# Mutations in a minibinder against PLAT domain-containing protein 3

The starting design was a 78-residue minibinder, made of one strand and two helices, modelled against PLAT domain-containing protein 3 of Arabidopsis thaliana.

Target sequence: MSLRLYDSYGQDAVISDLVSWGGLMGPFHDYFERGNLDIFSGLGSCLSGPVCAMNLTSDGSGDHHGWYCNYVEVTMSESRRRSCSQEKFEVEQWLARDASPYEL

Starting binder sequence: GKHRHKNSFFFRIRASEGLSKKMQKKAEKVRKGKDKIFEEAMDIVEKEEEEEELSEDERIERLHRIFVRKMRKFLKSL

Predicted complex (target, then binder):
Amino acid sequence: MSLRLYDSYGQDAVISDLVSWGGLMGPFHDYFERGNLDIFSGLGSCLSGPVCAMNLTSDGSGDHHGWYCNYVEVTMSESRRRSCSQEKFEVEQWLARDASPYEL
Amino acid sequence: GKHRHKNSFFFRIRASEGLSKKMQKKAEKVRKGKDKIFEEAMDIVEKEEEEEELSEDERIERLHRIFVRKMRKFLKSL
Repeated sequence: MSLRLYDSYGQDAVISDLVSWGGLMGPFHDYFERGNLDIFSGLGSCLSGPVCAMNLTSDGSGDHHGWYCNYVEVTMSESRRRSCSQEKFEVEQWLARDASPYEL
Repeated sequence: GKHRHKNSFFFRIRASEGLSKKMQKKAEKVRKGKDKIFEEAMDIVEKEEEEEELSEDERIERLHRIFVRKMRKFLKSL
């Protein structure tokens, strides 16, 4: 699964493979599976403002059934700010290989 | 404008269908725990900088490493 984030200033941050990039669940966790909570953390490209849109895309690895995504919550922090920007994208749909972009 | 440094990202992604009350409580614990752990990581980095200043990229990388270590331990304890 890959994720692209956008701000309102035309910047984006691309994560090509969420699990390898920053999966925080244990080594036996099944990411992107029904009933699971998936947690990721990592470093990415600089954004100029809070995230306002995202695109969640399957890379074709794993089951072809897709899965039902409730939400994607994104927290972004800078090195010196104790406050973070947080955005929640209510998805509420089945995701297959080529998911549409989600906007706030 | 100047080139900005890297950002740190934390994602919480939830698939519904079949989530138990136990799993819903776990998700809330994760939300609260991440905020506390981020504050702890910031405190540690600020103390480390009392002895040696870090570049912005070094600071965000150090901060994130501390955060990930604490988050992994926290998630295993749930």

All structures and binding changes were computed predictions, not laboratory measurements.

The binder strand lay between two target strands and hydrogen-bonded to the backbone of both. Binder F9 occupied a hydrophobic pocket around target A13, W21 and M76 (the M76 pocket), and binder F11 a neighbouring one around target L3, I15, F40 and V74 (the V74 pocket). The helices covered target L24, L37 and I39 and offered acidic side chains to target R80 and R82. Each mutant was made from the best design so far, the baseline, and compared with it.

(1) R14M, A15P and M42Y together slightly raised predicted affinity, and this mutant became the baseline. Binder M14 kept the backbone bonds to target N70 and Y71. In the following loop, P15, which has no amide hydrogen, lost a backbone bond to target N36 but gained packing against target F32 and E33. On the first helix, Y42 hydrogen-bonded to the backbone of target E78 and R81, as methionine had not.

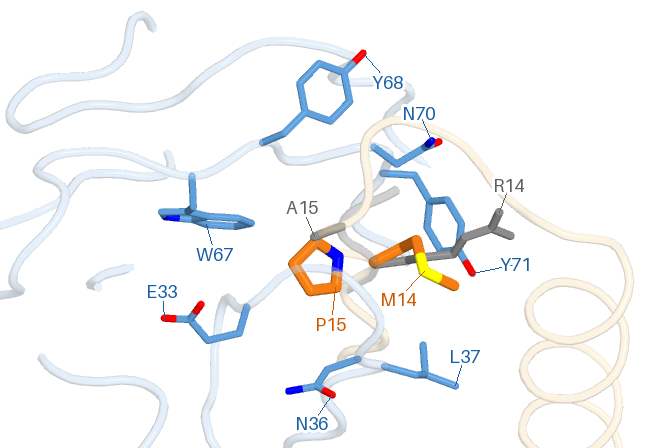
R14M and A15P, with old side chains in gray, new ones in orange, and target residues including E33, N36, W67 and Y71 in blue. Only one of the repeated predictions is pictured each time, with dashes for its possible hydrogen bonds; some don't hold up in repeat predictions, and the text doesn't count them.

(2) The R12F, E17K mutant was predicted to bind slightly better and was carried forward. The strand slid by one residue. Binder R12 had formed a salt bridge with target E73, whereas F12 entered the V74 pocket, a natural setting for an aromatic ring, and F10 took over the M76 pocket. In the loop, K17 gave up a salt bridge to target R34 and made backbone bonds to target G35 and Y68.

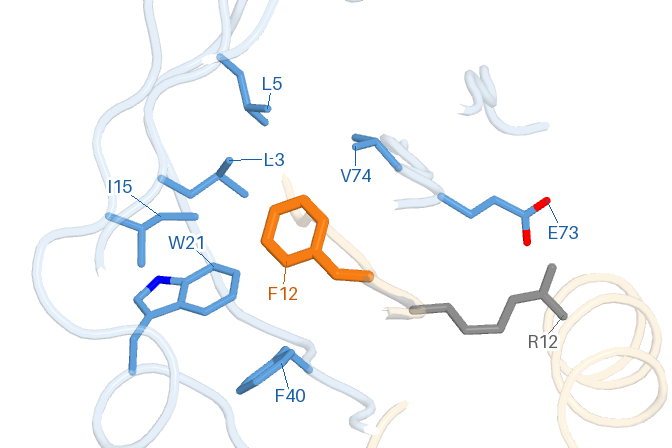
R12F with target L3, W21, F40, E73 and V74.

(3) Predicted affinity fell with F11L and E56D, and the baseline was kept. In the shifted strand, binder F11 rested on target I39 and T75, while the smaller leucine retained only the backbone bond to the latter. On the second helix, D56 preserved the salt bridge to target R80, making lost packing the likelier cause.

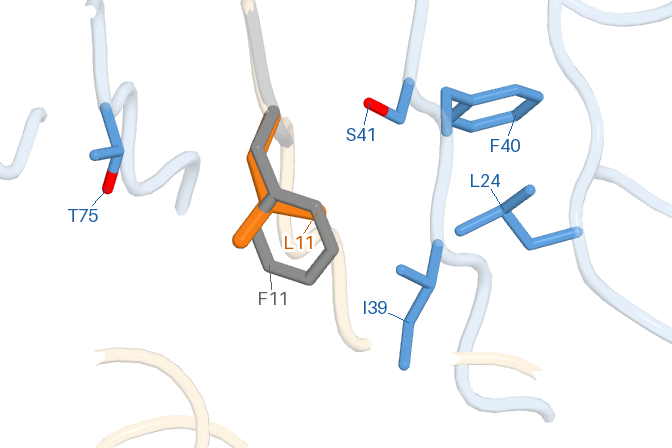
F11L with target L24, I39, F40 and T75.

(4) F10I with M14P was predicted to bind far worse. The strand slipped back, so binder I10 lay on target I39, outside the M76 pocket. Binder M14 had packed against target F40, W67 and V72 and paired with target D38, but P14 merely touched target Y71. Proline cannot donate a backbone hydrogen bond and plausibly disrupted strand pairing, although its effect was not isolated.

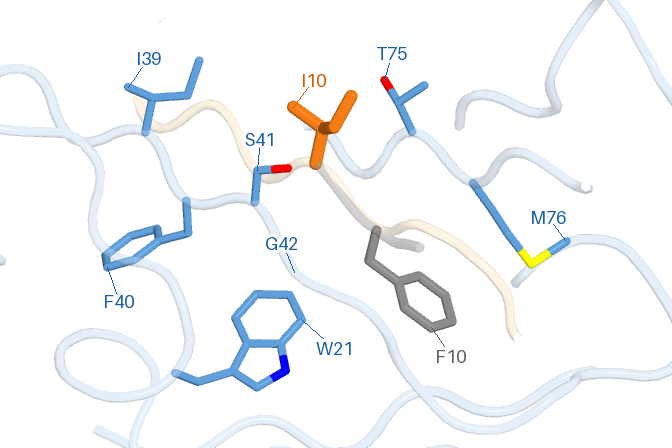
F10I with target W21, I39, T75 and M76.

(5) S8L, F10I and F38L caused a large fall in predicted affinity. Binder I10 stayed in the M76 pocket but did not reach target L5, A13 or L47. On the first helix, L38 kept target C84 and lost target S77, R82 and S83. New packing of binder L8 against target M76 and E78 apparently could not offset the removal of both rings.

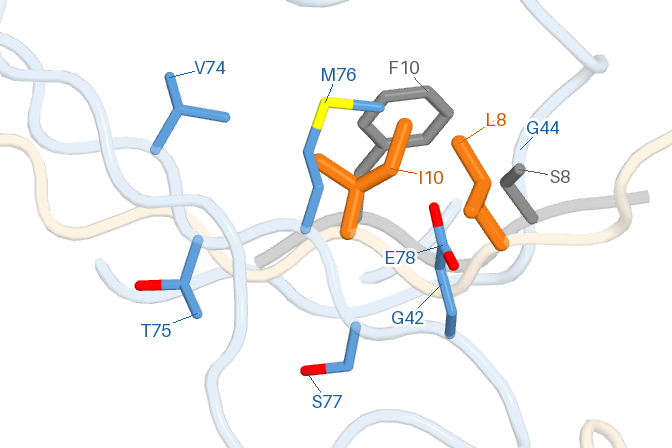
F10I and S8L with target G42, G44, M76 and E78.

(6) The F10I, F12Y, E49A mutant was also predicted to bind far worse. Isoleucine again filled only part of the M76 pocket, and binder A49 lost the salt bridge to target R80. Binder Y12 kept the contacts of phenylalanine but brought a hydroxyl into the hydrophobic V74 pocket. Any of these changes could have contributed.

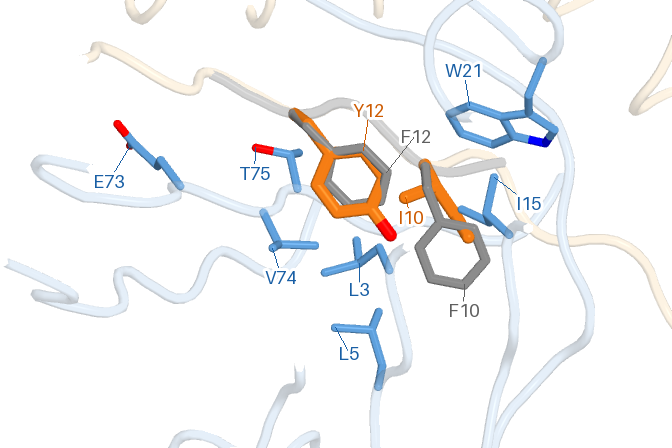
F12Y and F10I with target L3, L5, I15, W21 and V74.

(7) With K17E, M23T and Y42M, predicted affinity probably fell, and the baseline stood. Binder E17 kept the backbone bonds to target G35 and Y68, and position 23 remained at the fringe of the interface. The clearest loss was at binder position 42, where methionine touched only target R82 and lacked tyrosine's hydrogen bond to the backbone of target R80.

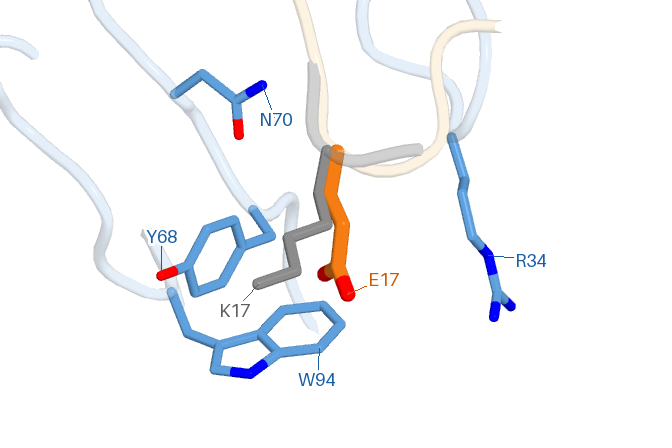
K17E with target R34, Y68, N70 and W94.

(8) Combining F10I, F11L and H64A lowered predicted affinity. Binder I10 again reached less of the M76 pocket, and L11 lost the packing against target I39 and T75. On the second helix, alanine could not replace the hydrogen bonds from H64 to target S41 and G42. Each mutation removed contacts, so none could be singled out.

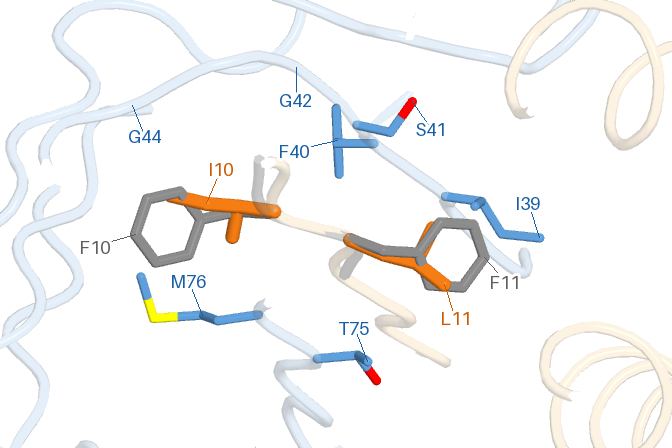
F10I and F11L with target I39, G42, T75 and M76.

(9) The H5Y, M14K, D35N mutant was predicted to bind worse. Binder K14 left the hydrophobic site that methionine had held near target F40 and W67 and lay against target Y71, as the strand reverted to its starting register. The cost of burying a charge may have driven this move. Binder Y5 and N35 only grazed the target.

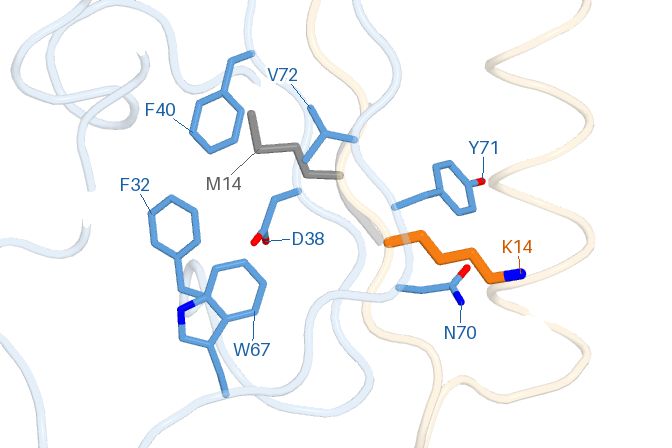
M14K with target F40, W67, N70, Y71 and V72.

(10) Predicted affinity rose with S8L, M23L and V68N, giving a new baseline. The strand returned to its starting register, with binder F9 in the M76 pocket and F11 in the V74 pocket. Binder S8 had paired with target G44, whereas L8 paired with target S77 and packed against target G42 and L43. Two marginal helix positions also engaged: L23 rested on target L37, and N68 hydrogen-bonded to target S41 while touching target L24. Matching nonpolar and polar partners in this way may explain the joint gain.

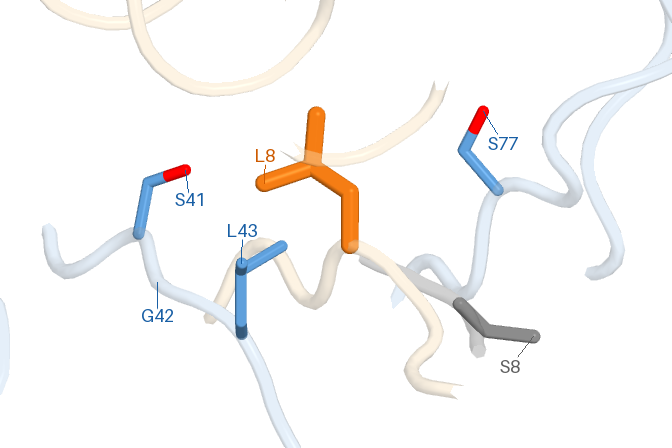
S8L with target S41, G42, L43 and S77, the old binder overlaid on the new pose.

(11) P15H, G18Y and E39Q left predicted affinity essentially unchanged and were not retained. Binder H15 added hydrogen bonds, including one to target D38, but lost proline's contact with target E33. Binder Q39 replaced a salt bridge to target R82 with hydrogen bonds, and Y18 hardly reached the target. Gains and losses may have cancelled.

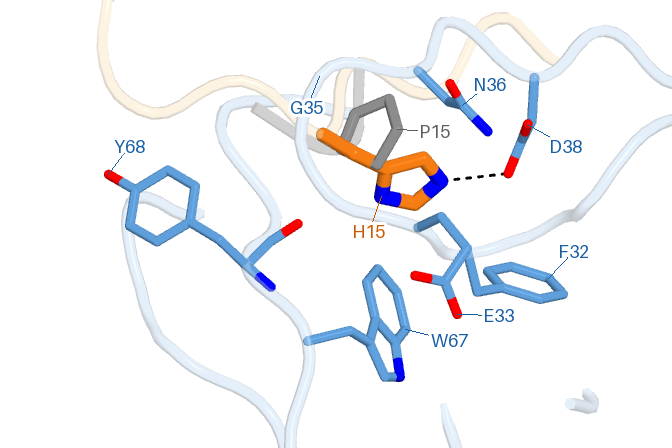
P15H with target F32, E33, N36, D38 and W67.

(12) F11L, S16D and L23N sharply reduced predicted affinity. In the V74 pocket, binder L11 no longer reached target L5, I15 or L18. The polar N23 lost leucine's packing against target L37, while binder D16 gained a salt bridge to target R34. The contacts did not show which change mattered most.

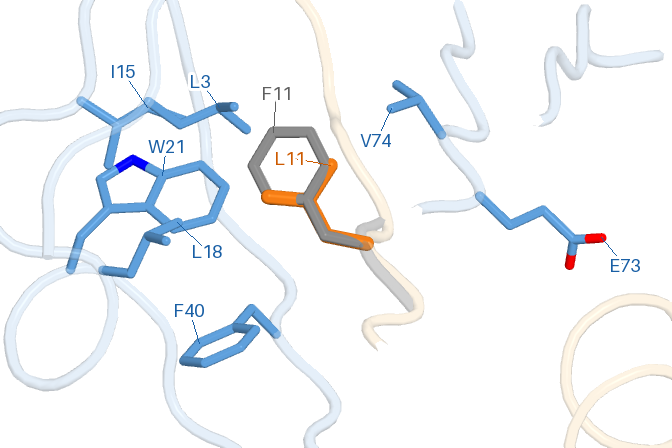
F11L with target L3, I15, L18, W21, F40 and V74.

(13) The F12Y, H64Q, R72W mutant was predicted to bind worse. All three positions kept their partners, with binder Y12 adding target E73 and binder W72 adding target G26. These contacts did not explain the decline, although elsewhere binder M14 and L23 both lost their packing against target L37.

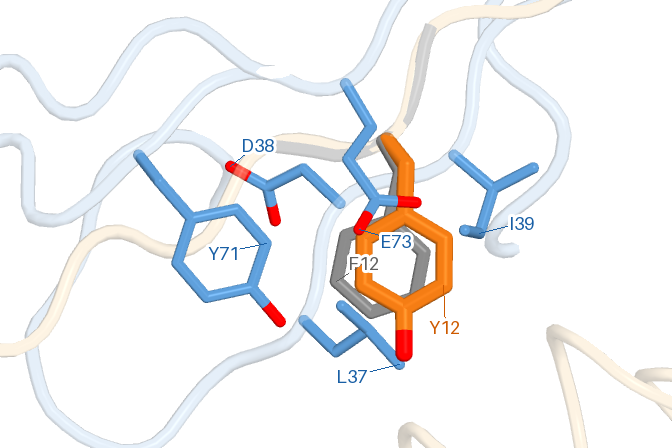
F12Y with target L37, I39, Y71 and E73.

(14) Predicted affinity fell with L8S, K17E and Y42F. Binder S8 lost the packing against target G42 and L43 and switched its backbone pairing from target S77 to G44. Binder F42 still lay against the target arginines but, lacking a hydroxyl, made no hydrogen bonds to target S77, E78 or R81. A salt bridge from binder E17 to target R34 apparently did not compensate.

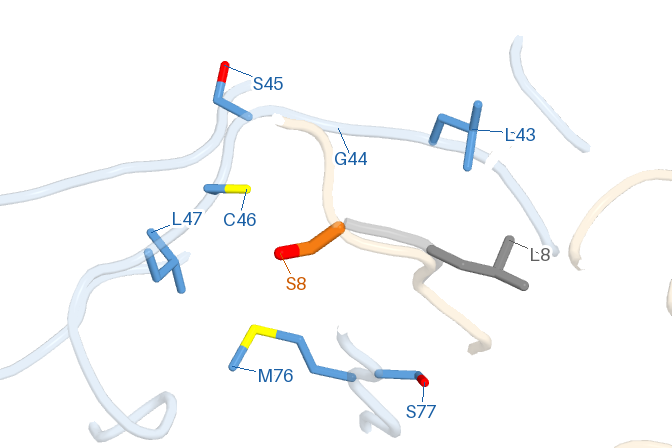
L8S with target L43, G44, M76 and S77.

(15) The F11S, S16E, G18Y mutant was predicted to bind about as well as the baseline, which was kept. Binder S11 retained its backbone bond and packing with target F40 but lost the rest of the V74 pocket. Binder E16 gained a salt bridge to target R34, and Y18 made no lasting contact. The contacts did not readily explain this tolerance, which argued against blaming mutant 12 on reduced pocket filling alone.

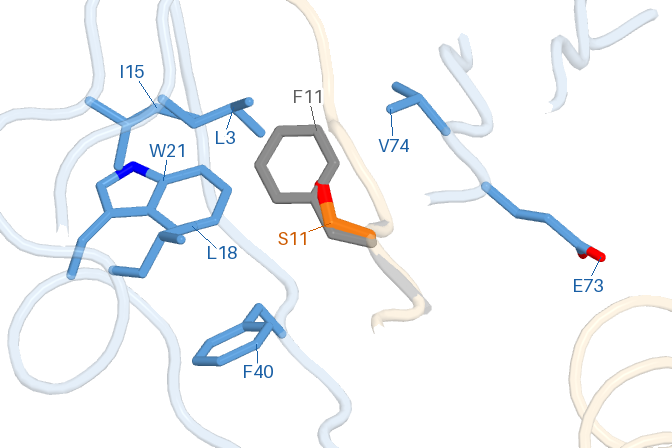
F11S with target L3, I15, L18, W21, F40 and V74.

Mutant 10 was the best design overall and was predicted to bind far better than the start. It carried S8L, R12F, R14M, A15P, E17K, M23L, M42Y and V68N.

Final binder sequence: GKHRHKNLFFFFIMPSKGLSKKLQKKAEKVRKGKDKIFEEAYDIVEKEEEEEELSEDERIERLHRIFNRKMRKFLKSL

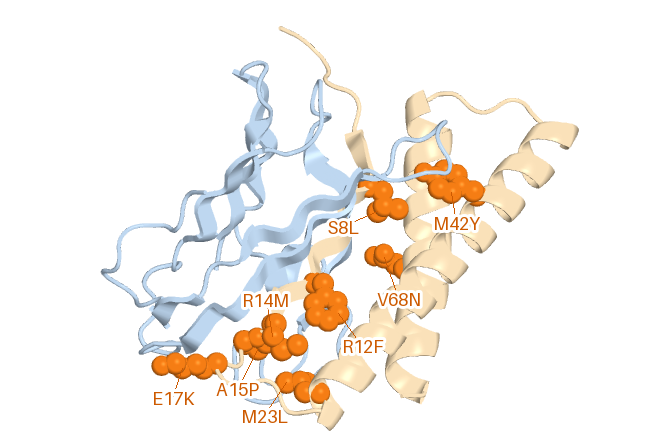
The final complex, with the target in pale blue, the binder in pale orange and side chains that differ from the start as orange spheres.

The predictions favored a binder whose residues 7 to 14 paired with target strands on both sides, with hydrophobic side chains from L8 to M14. They favored phenylalanine in the M76 pocket, supplied by binder position 9 or 10 according to register, and every mutant replacing that ring with isoleucine fared worse. Phenylalanine also suited the V74 pocket, although serine was tolerated in one combination.

On the binder helices, the predictions favored leucine at 23 against target L37, an aromatic ring at 38, tyrosine at 42 to bond with the target backbone, hydrogen-bonding asparagine at 68 beside target S41, and acidic residues facing target R80 and R82. They disfavored combinations that put proline or lysine at binder position 14, tyrosine at 12 or a polar residue at 23, and a new salt bridge to target R34 never accompanied a gain. Because every mutant carried several mutations, these preferences at individual positions remain inferences.